# Fitting a minibinder to a short-chain dehydrogenase

An isoleucine sits at the heart of this site on a short-chain dehydrogenase from Streptomyces sp. CB02923. A 90-residue minibinder pairs with the strand that carries it and gathers hydrophobic side chains around it. All structures here are computed, and the binding outcomes are predicted from them rather than measured.

Target sequence: MIEQNEEAHIVNTASLAGLLTGGSLYGATKTAVVSLSETVHLELVEGGRKPRISVLCPGLVDTKIYLSQRNRPARLSDAGTIPPGWSADEARHSFQKFGTRPRTIGNEVVRAIHEERFYVLTHPEYKEHIKHRMDCILTNENPTRLPPPGT

Starting binder: GYIFINDVSLVDEGDDGRFLVSTAVFFDDEDRVFTIFGEVDKDSAEEFEEKMVELIEEFMTDDSYTPEQFVEAIEEIAEEVVDDDDFFDD

The two are predicted to dock like this:
Amino acid sequence: MIEQNEEAHIVNTASLAGLLTGGSLYGATKTAVVSLSETVHLELVEGGRKPRISVLCPGLVDTKIYLSQRNRPARLSDAGTIPPGWSADEARHSFQKFGTRPRTIGNEVVRAIHEERFYVLTHPEYKEHIKHRMDCILTNENPTRLPPPGT
Amino acid sequence: GYIFINDVSLVDEGDDGRFLVSTAVFFDDEDRVFTIFGEVDKDSAEEFEEKMVELIEEFMTDDSYTPEQFVEAIEEIAEEVVDDDDFFDD
């Protein structure tokens, strides 16, 4: 009897803002997604299970591009596959979310799953900013922000 | 296999904030199965995320839990937190 959930992988979408200092209320919500996803991963590992969970941390620009294209989708599923039980509107919103921006993100998610990576960072140039947050904690310094990468 | 991508995205930063809650489902490499549930306020988005974390833990720790049952449970959570008037109809 093959267990179905061993073939599934869960990706929770957080944000780069959930890993950095000063992300406002939005950032606080996304920090919670990261923390809860880390908890599930640890509990699976400690329970002897394969932790098929990842957290995706896209940049704010990625999110804004999606939002700016969602108003007034004219038609959705001209030639696409609509799953049984899903409406054309459901497929349309998903295509708008993933079909114009997300081939690169979708490929990175699949690659991360294949490589068994938990953290999926679409903007690795911000790793020094993530490190800076931790450095402030470790050195007992008050929080500060680094300038954007490449400045 | 199945890949589930859960998302609660901020779509309007006004005083109350508005969030898009969604789950995208992928089967094998290229077959995609999508679910979008609609826009909600901040409290409903937080409720959705809390319930999703509990559901994910149940799914990942119960070997008899099928992906189809997981999708149905996600839809039940969405129906609980998304007002019918706020569901996308375009």

That isoleucine is target Ile10. Each candidate makes substitutions in the best binder so far, called the parent sequence.

## The paired strand and the helix beside it

The first candidate is V8L+F88P. Binder Val8 hydrogen-bonds through its backbone to target Lys30, while binder Phe88 has no lasting partner. Bearing these substitutions, the binder is predicted to bind far less strongly. No reliable complex emerges, so contacts cannot assign the blame.

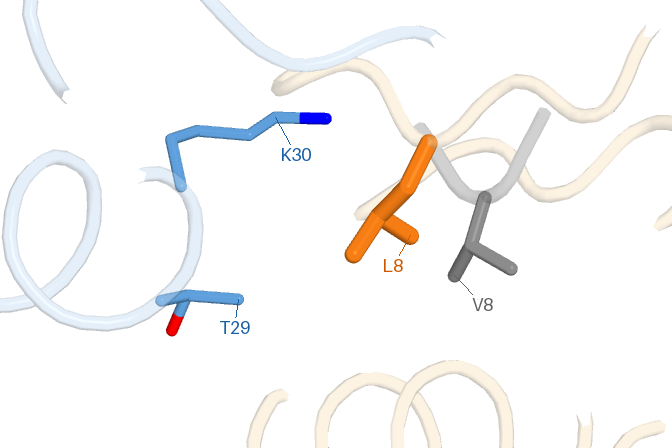
V8L near target Thr29 and Lys30, with the old side chain gray, the new one orange and target residues blue. Here and below, any dashes link polar atoms that lie close in one sampled model; the description keeps to bonds found in a majority of the models.

Next is R32L+I56L+E75Y. Binder Arg32 grazes target Phe95 and Gly99, Ile56 rests on target Ile10, and Glu75 makes no regular contact. For this binder, the trio is predicted to be binding-neutral and is not kept. Leu56 adds target Ile53, but binder Asp7 loses its salt bridge to target Lys30, so gains and losses may cancel.

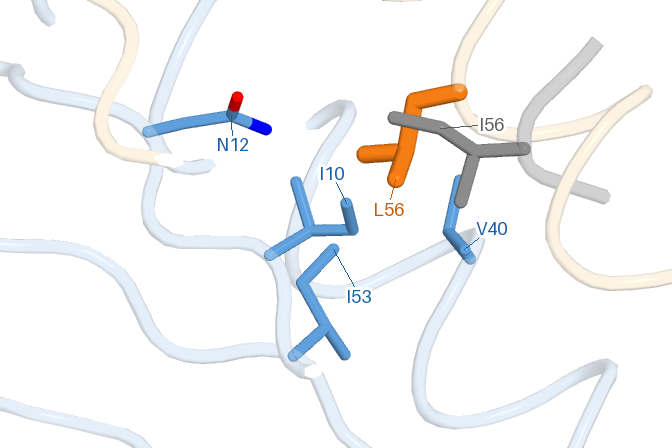
I56L beside target Ile10, Asn12, Val40 and Ile53.

Y2P+L10P replaces binder Tyr2, which meets target Ala8 and the backbone of His9, and Leu10, which lies against target Tyr26. The model says the pair strengthens the interface, and both join the parent sequence. The prolines retain those contacts as the binder shifts to reach target Leu25, Tyr66 and Thr81. They may stiffen the strand's ends, though neither is tested alone.

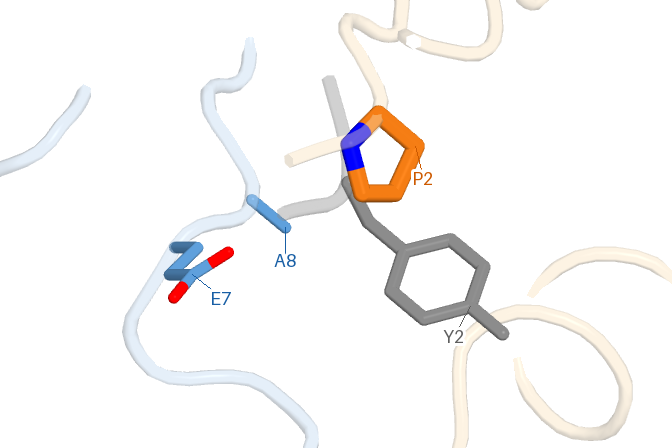
Y2P beside target Glu7 and Ala8.

In L20I+V53I+M60L, binder Leu20 starts against target Leu76, Val53 against target Leu36, and Met60 against target Leu44 and Arg52. For this variant, predicted affinity improves, and all three carry forward. Ile20 only brushes target Tyr66, Ile53 keeps its partner, and Leu60 adds target Ile10. Branched leucine may fill this hydrophobic patch better, although its share of the gain is unknown.

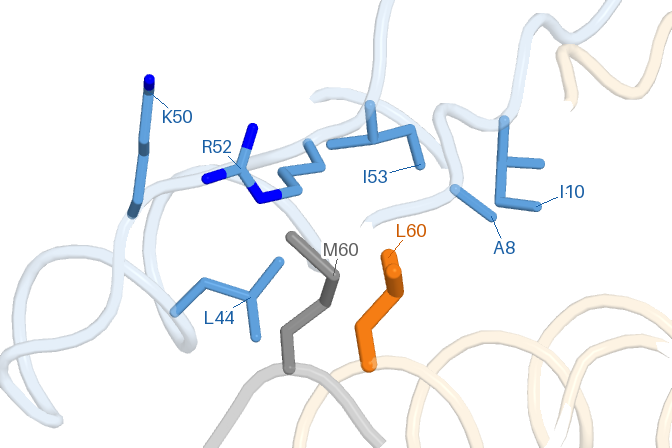
M60L among target Ile10, Leu44, Arg52 and Ile53.

E49L+I56Q changes binder Glu49, which skims target Val33, and Ile56, which rests on target Ile10. Against the parent sequence, this variant wins on predicted affinity and takes its place. Leu49 covers target Val33 and Leu36, a nonpolar surface that probably suits it better than a charge. Gln56 stays on target Ile10 while hydrogen-bonding to neighboring Asn12. Either change could supply the gain.

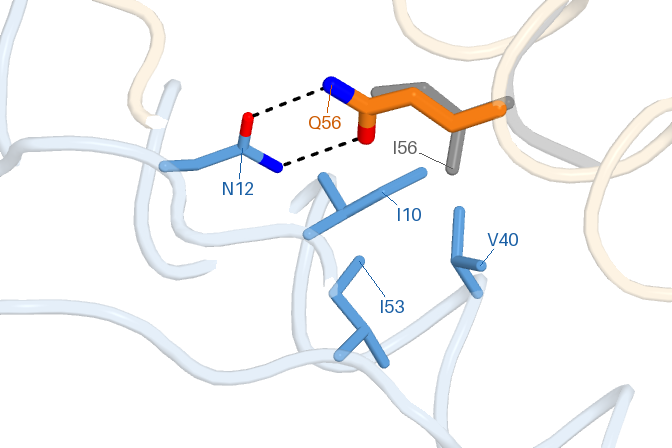
I56Q beside target Ile10, Asn12, Val40 and Ile53.

N6D+V8A returns to the strand. Binder Asn6 pairs with the backbone of target Val11 and Thr13 and hydrogen-bonds to target Asn12, while Val8 bonds to target Lys30. With these substitutions, the binder is expected to bind less strongly. Asp6 keeps the pairing but loses the Asn12 bond, perhaps because its side chain cannot donate a hydrogen bond. Ala8 also loses its bond.

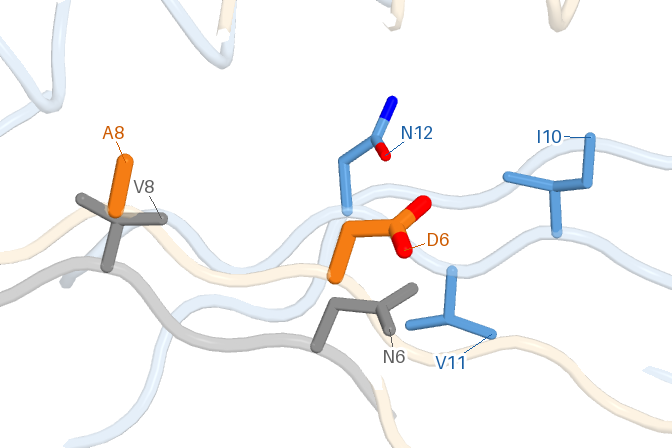
N6D+V8A with target Ile10, Val11 and Asn12.

## The helix face and the outer loops

In F26Y+I53A+D84E, binder Phe26 has no regular partner, Ile53 touches target Leu36, and Asp84 forms a salt bridge with target Arg75. The combination is computed to be binding-neutral, and the parent sequence stays. Tyr26 reaches target Ile105, Glu84 loses the bridge, and Ala53 still meets target Leu36, suggesting that position 53 needs little bulk.

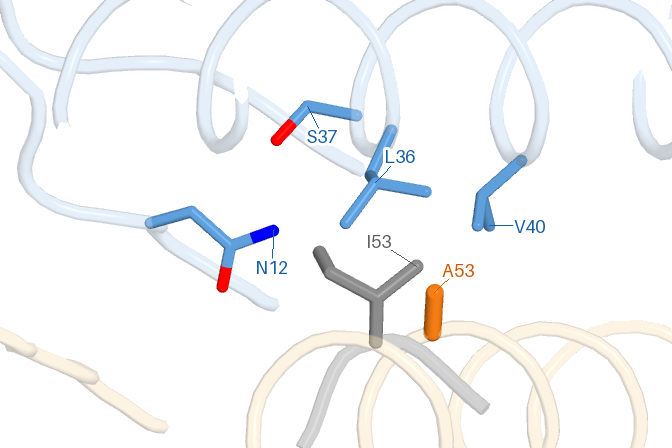
I53A near target Asn12, Leu36, Ser37 and Val40.

I36V+E39K+L60P alters binder Ile36, on target Pro83, the unengaged Glu39, and Leu60, nestled among target Ile10, Leu44 and Arg52. The model says this greatly weakens the interface, and it yields no dependable arrangement. Proline is a plausible cause, since it lacks the backbone hydrogen a helix uses, but its effect is not isolated.

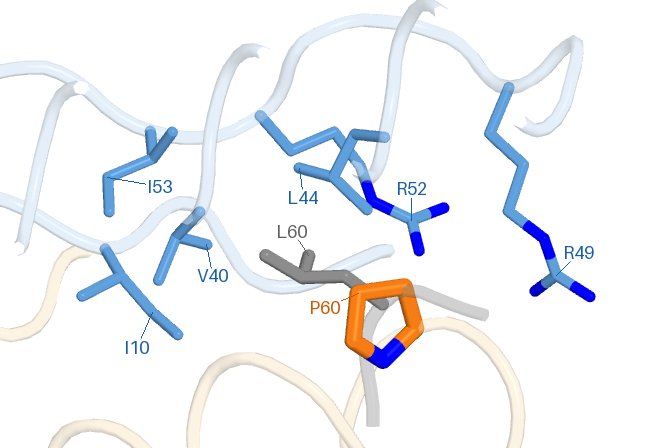
L60P with target Ile10, Val40, Leu44 and Arg52.

D15G+F88Y changes two loops, where binder Asp15 grazes target Leu25 and Phe88 leans on target Pro83. Predicted affinity holds steady, and neither is adopted. Gly15 has no lasting contact and Tyr88 only brushes target Arg75, so the original contacts probably contribute little.

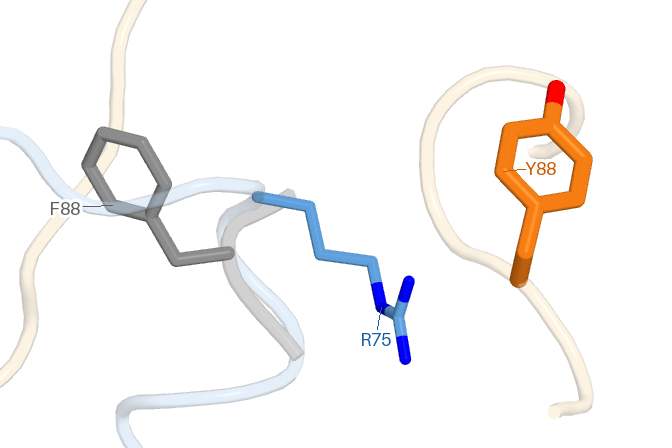
F88Y near target Arg75, with the old binder overlaid on the new pose.

L60V+D89S replaces binder Leu60, on target Ile10, Leu44 and Arg52, and Asp89, which skims target Arg75 and Pro84. Against the parent sequence, the variant loses on computed affinity. Val60 touches target Val40, Leu44 and Arg52 but no longer Ile10, and Ser89 finds no partner. Valine's shorter reach and poorer fit in helices could explain the decline.

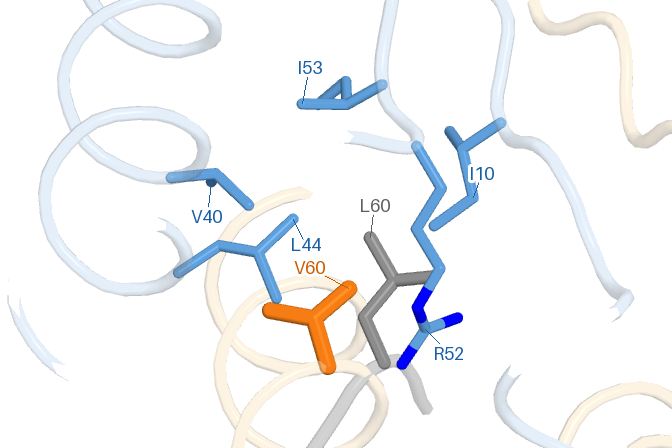
L60V among target Ile10, Val40, Leu44 and Arg52.

In S22R+R32E+F37D, binder Ser22 is unengaged, Arg32 grazes target Gly99, Thr100 and Pro102, and Phe37 rests on target Pro73. Bearing these substitutions, the binder has unchanged predicted binding strength, so the parent sequence remains. Glu32 loses touch, while Arg22 and Asp37 skim the loop around target Pro73. The aromatic contact there appears dispensable.

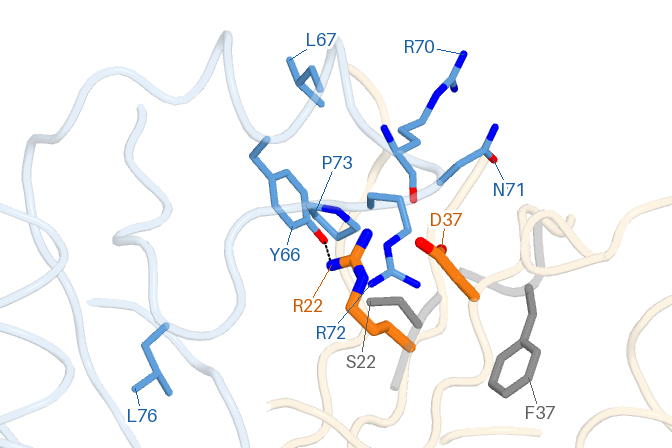
S22R+F37D near target Tyr66, Arg70, Arg72 and Pro73.

D15Y+F88W revisits binder Asp15, near target Leu25, and Phe88, on target Pro83. For this binder, the pair is modeled as binding-neutral and is left behind. Tyr15 still only grazes its partner, and Trp88 moves to target Pro73 and Gly80. The larger ring seems merely to trade contacts.

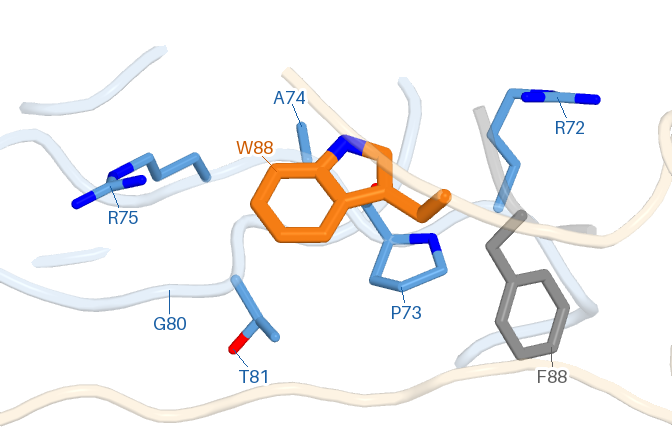
F88W near target Pro73, Arg75 and Gly80, with the old binder overlaid on the new pose.

## Along the strand and around the helix end

P10Y+F34A+D63W replaces binder Pro10, against target Tyr26 and Thr29, the now unengaged Phe34, and Asp63, salt-bridged to target Arg49. The model says the set sharply weakens the interface. Tyr10 lies on target Leu25 and Tyr26, Ala34 has no partner, and Trp63 exchanges the bridge for contact with target Glu6. Lost charge pairing or lost proline rigidity could be responsible.

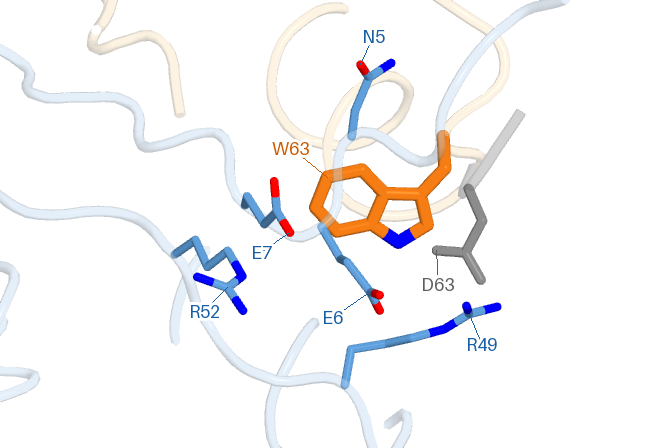
D63W near target Glu6, Arg49 and Arg52.

D16F+Q56S changes binder Asp16, currently without a partner, and Gln56, which engages target Ile10 and Asn12. For this variant, expected affinity declines. Phe16 gains target Tyr26, while Ser56 keeps target Ile10 but loses the hydrogen bond. Serine is probably too short to reach target Asn12.

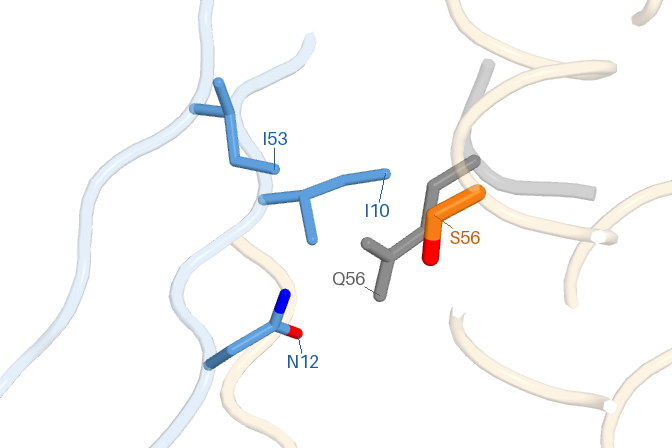
Q56S beside target Ile10, Asn12 and Ile53.

In F4M+V8P+Q56R, binder Phe4 covers target Ile10 and pairs with the backbone of target His9 and Val11. Binder Val8 and Gln56 bond to target Lys30 and Asn12, respectively. Against the parent sequence, this variant loses heavily on predicted affinity, leaving no trustworthy complex to inspect. Proline may distort the strand, or the other side chains may fit poorly around target Ile10.

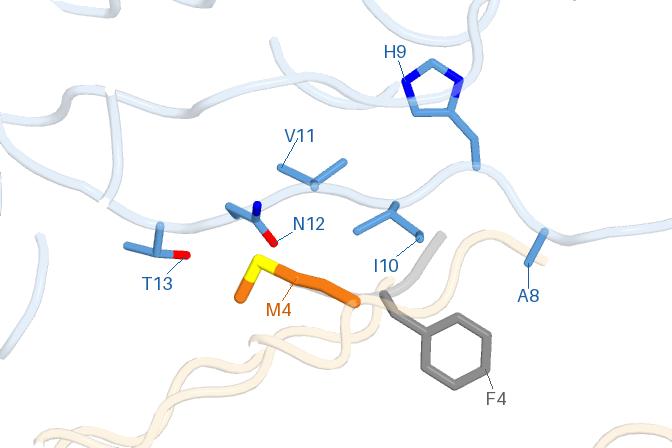
F4M along the target segment from Ala8 to Thr13.

I3A+F34Y replaces binder Ile3, which sits against target Ile113, and the unengaged Phe34. With this pair, the binder is predicted to bind less strongly. Ala3 only brushes target His9, and Tyr34 finds no partner, so lost hydrophobic packing at position 3 is the likelier cause.

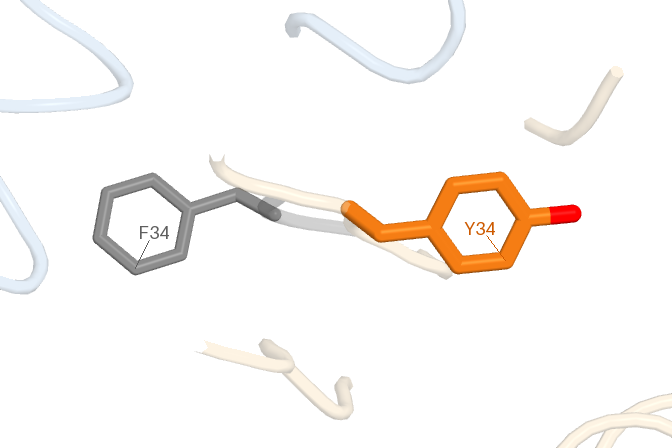
F34Y with the old binder overlaid on the new pose and no target residue close enough to draw.

D12N+F34Q+F88L changes binder Asp12 and Phe34, neither with a regular partner, and Phe88, on target Pro83. The set is predicted to be binding-neutral and is not retained. Gln34 skims target Arg70, while binder Asn12 and Leu88 make no lasting contact, suggesting that these positions are tolerant.

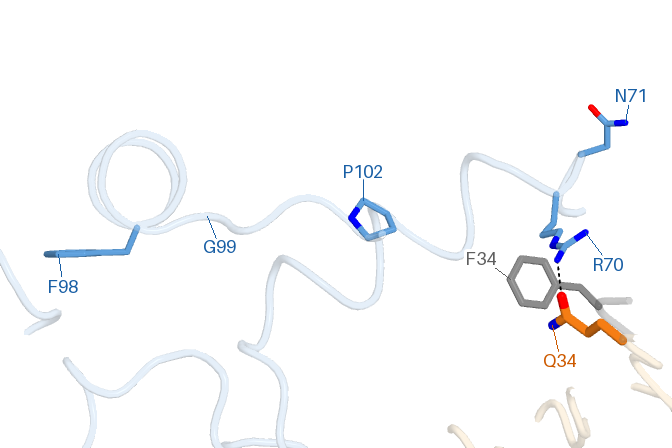
F34Q near target Arg70, Phe98 and Pro102.

## The whole interface

The best design carries Y2P+L10P+L20I+E49L+V53I+I56Q+M60L. Its interface is modeled with confidence, and it is predicted to bind far better than the starting binder.

Final sequence: GPIFINDVSPVDEGDDGRFIVSTAVFFDDEDRVFTIFGEVDKDSAEEFLEKMIELQEEFLTDDSYTPEQFVEAIEEIAEEVVDDDDFFDD

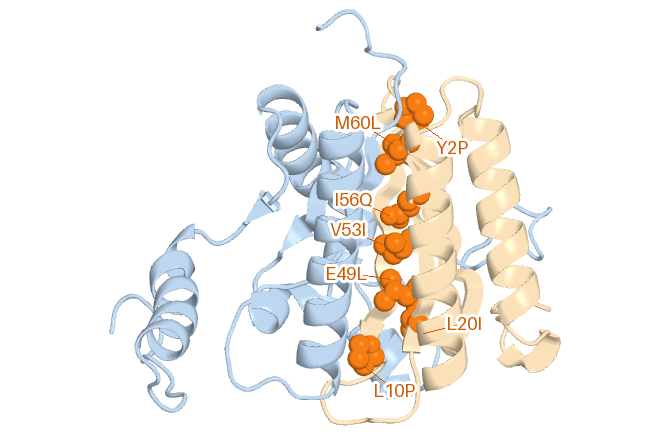
The final complex, with the target pale blue, the binder pale orange and side chains that differ from the start as orange spheres.

The predictions favor a binder strand paired with target His9, Val11 and Thr13. Along it, they favor sizable hydrophobic residues at positions 3 and 4 for target Ile113 and Ile10, an amide at 6 for target Asn12, valine at 8, and prolines at 2 and 10.

On the binder helix, they favor leucine at 49 over target Val33 and Leu36, glutamine at 56 reaching target Ile10 and Asn12, and leucine at 60 spanning target Ile10 and Leu44. Just beyond, an acidic residue at 63 complements target Arg49. Binder positions 15, 32, 37 and 88 appear permissive, and 53 accepts a small nonpolar residue.

Because the substitutions come in groups, these individual preferences are inferences. The predictions argue against shortening the side chains at 3, 56 or 60, putting proline at 8 or 60, and giving up the polar links to target Asn12 and Arg49.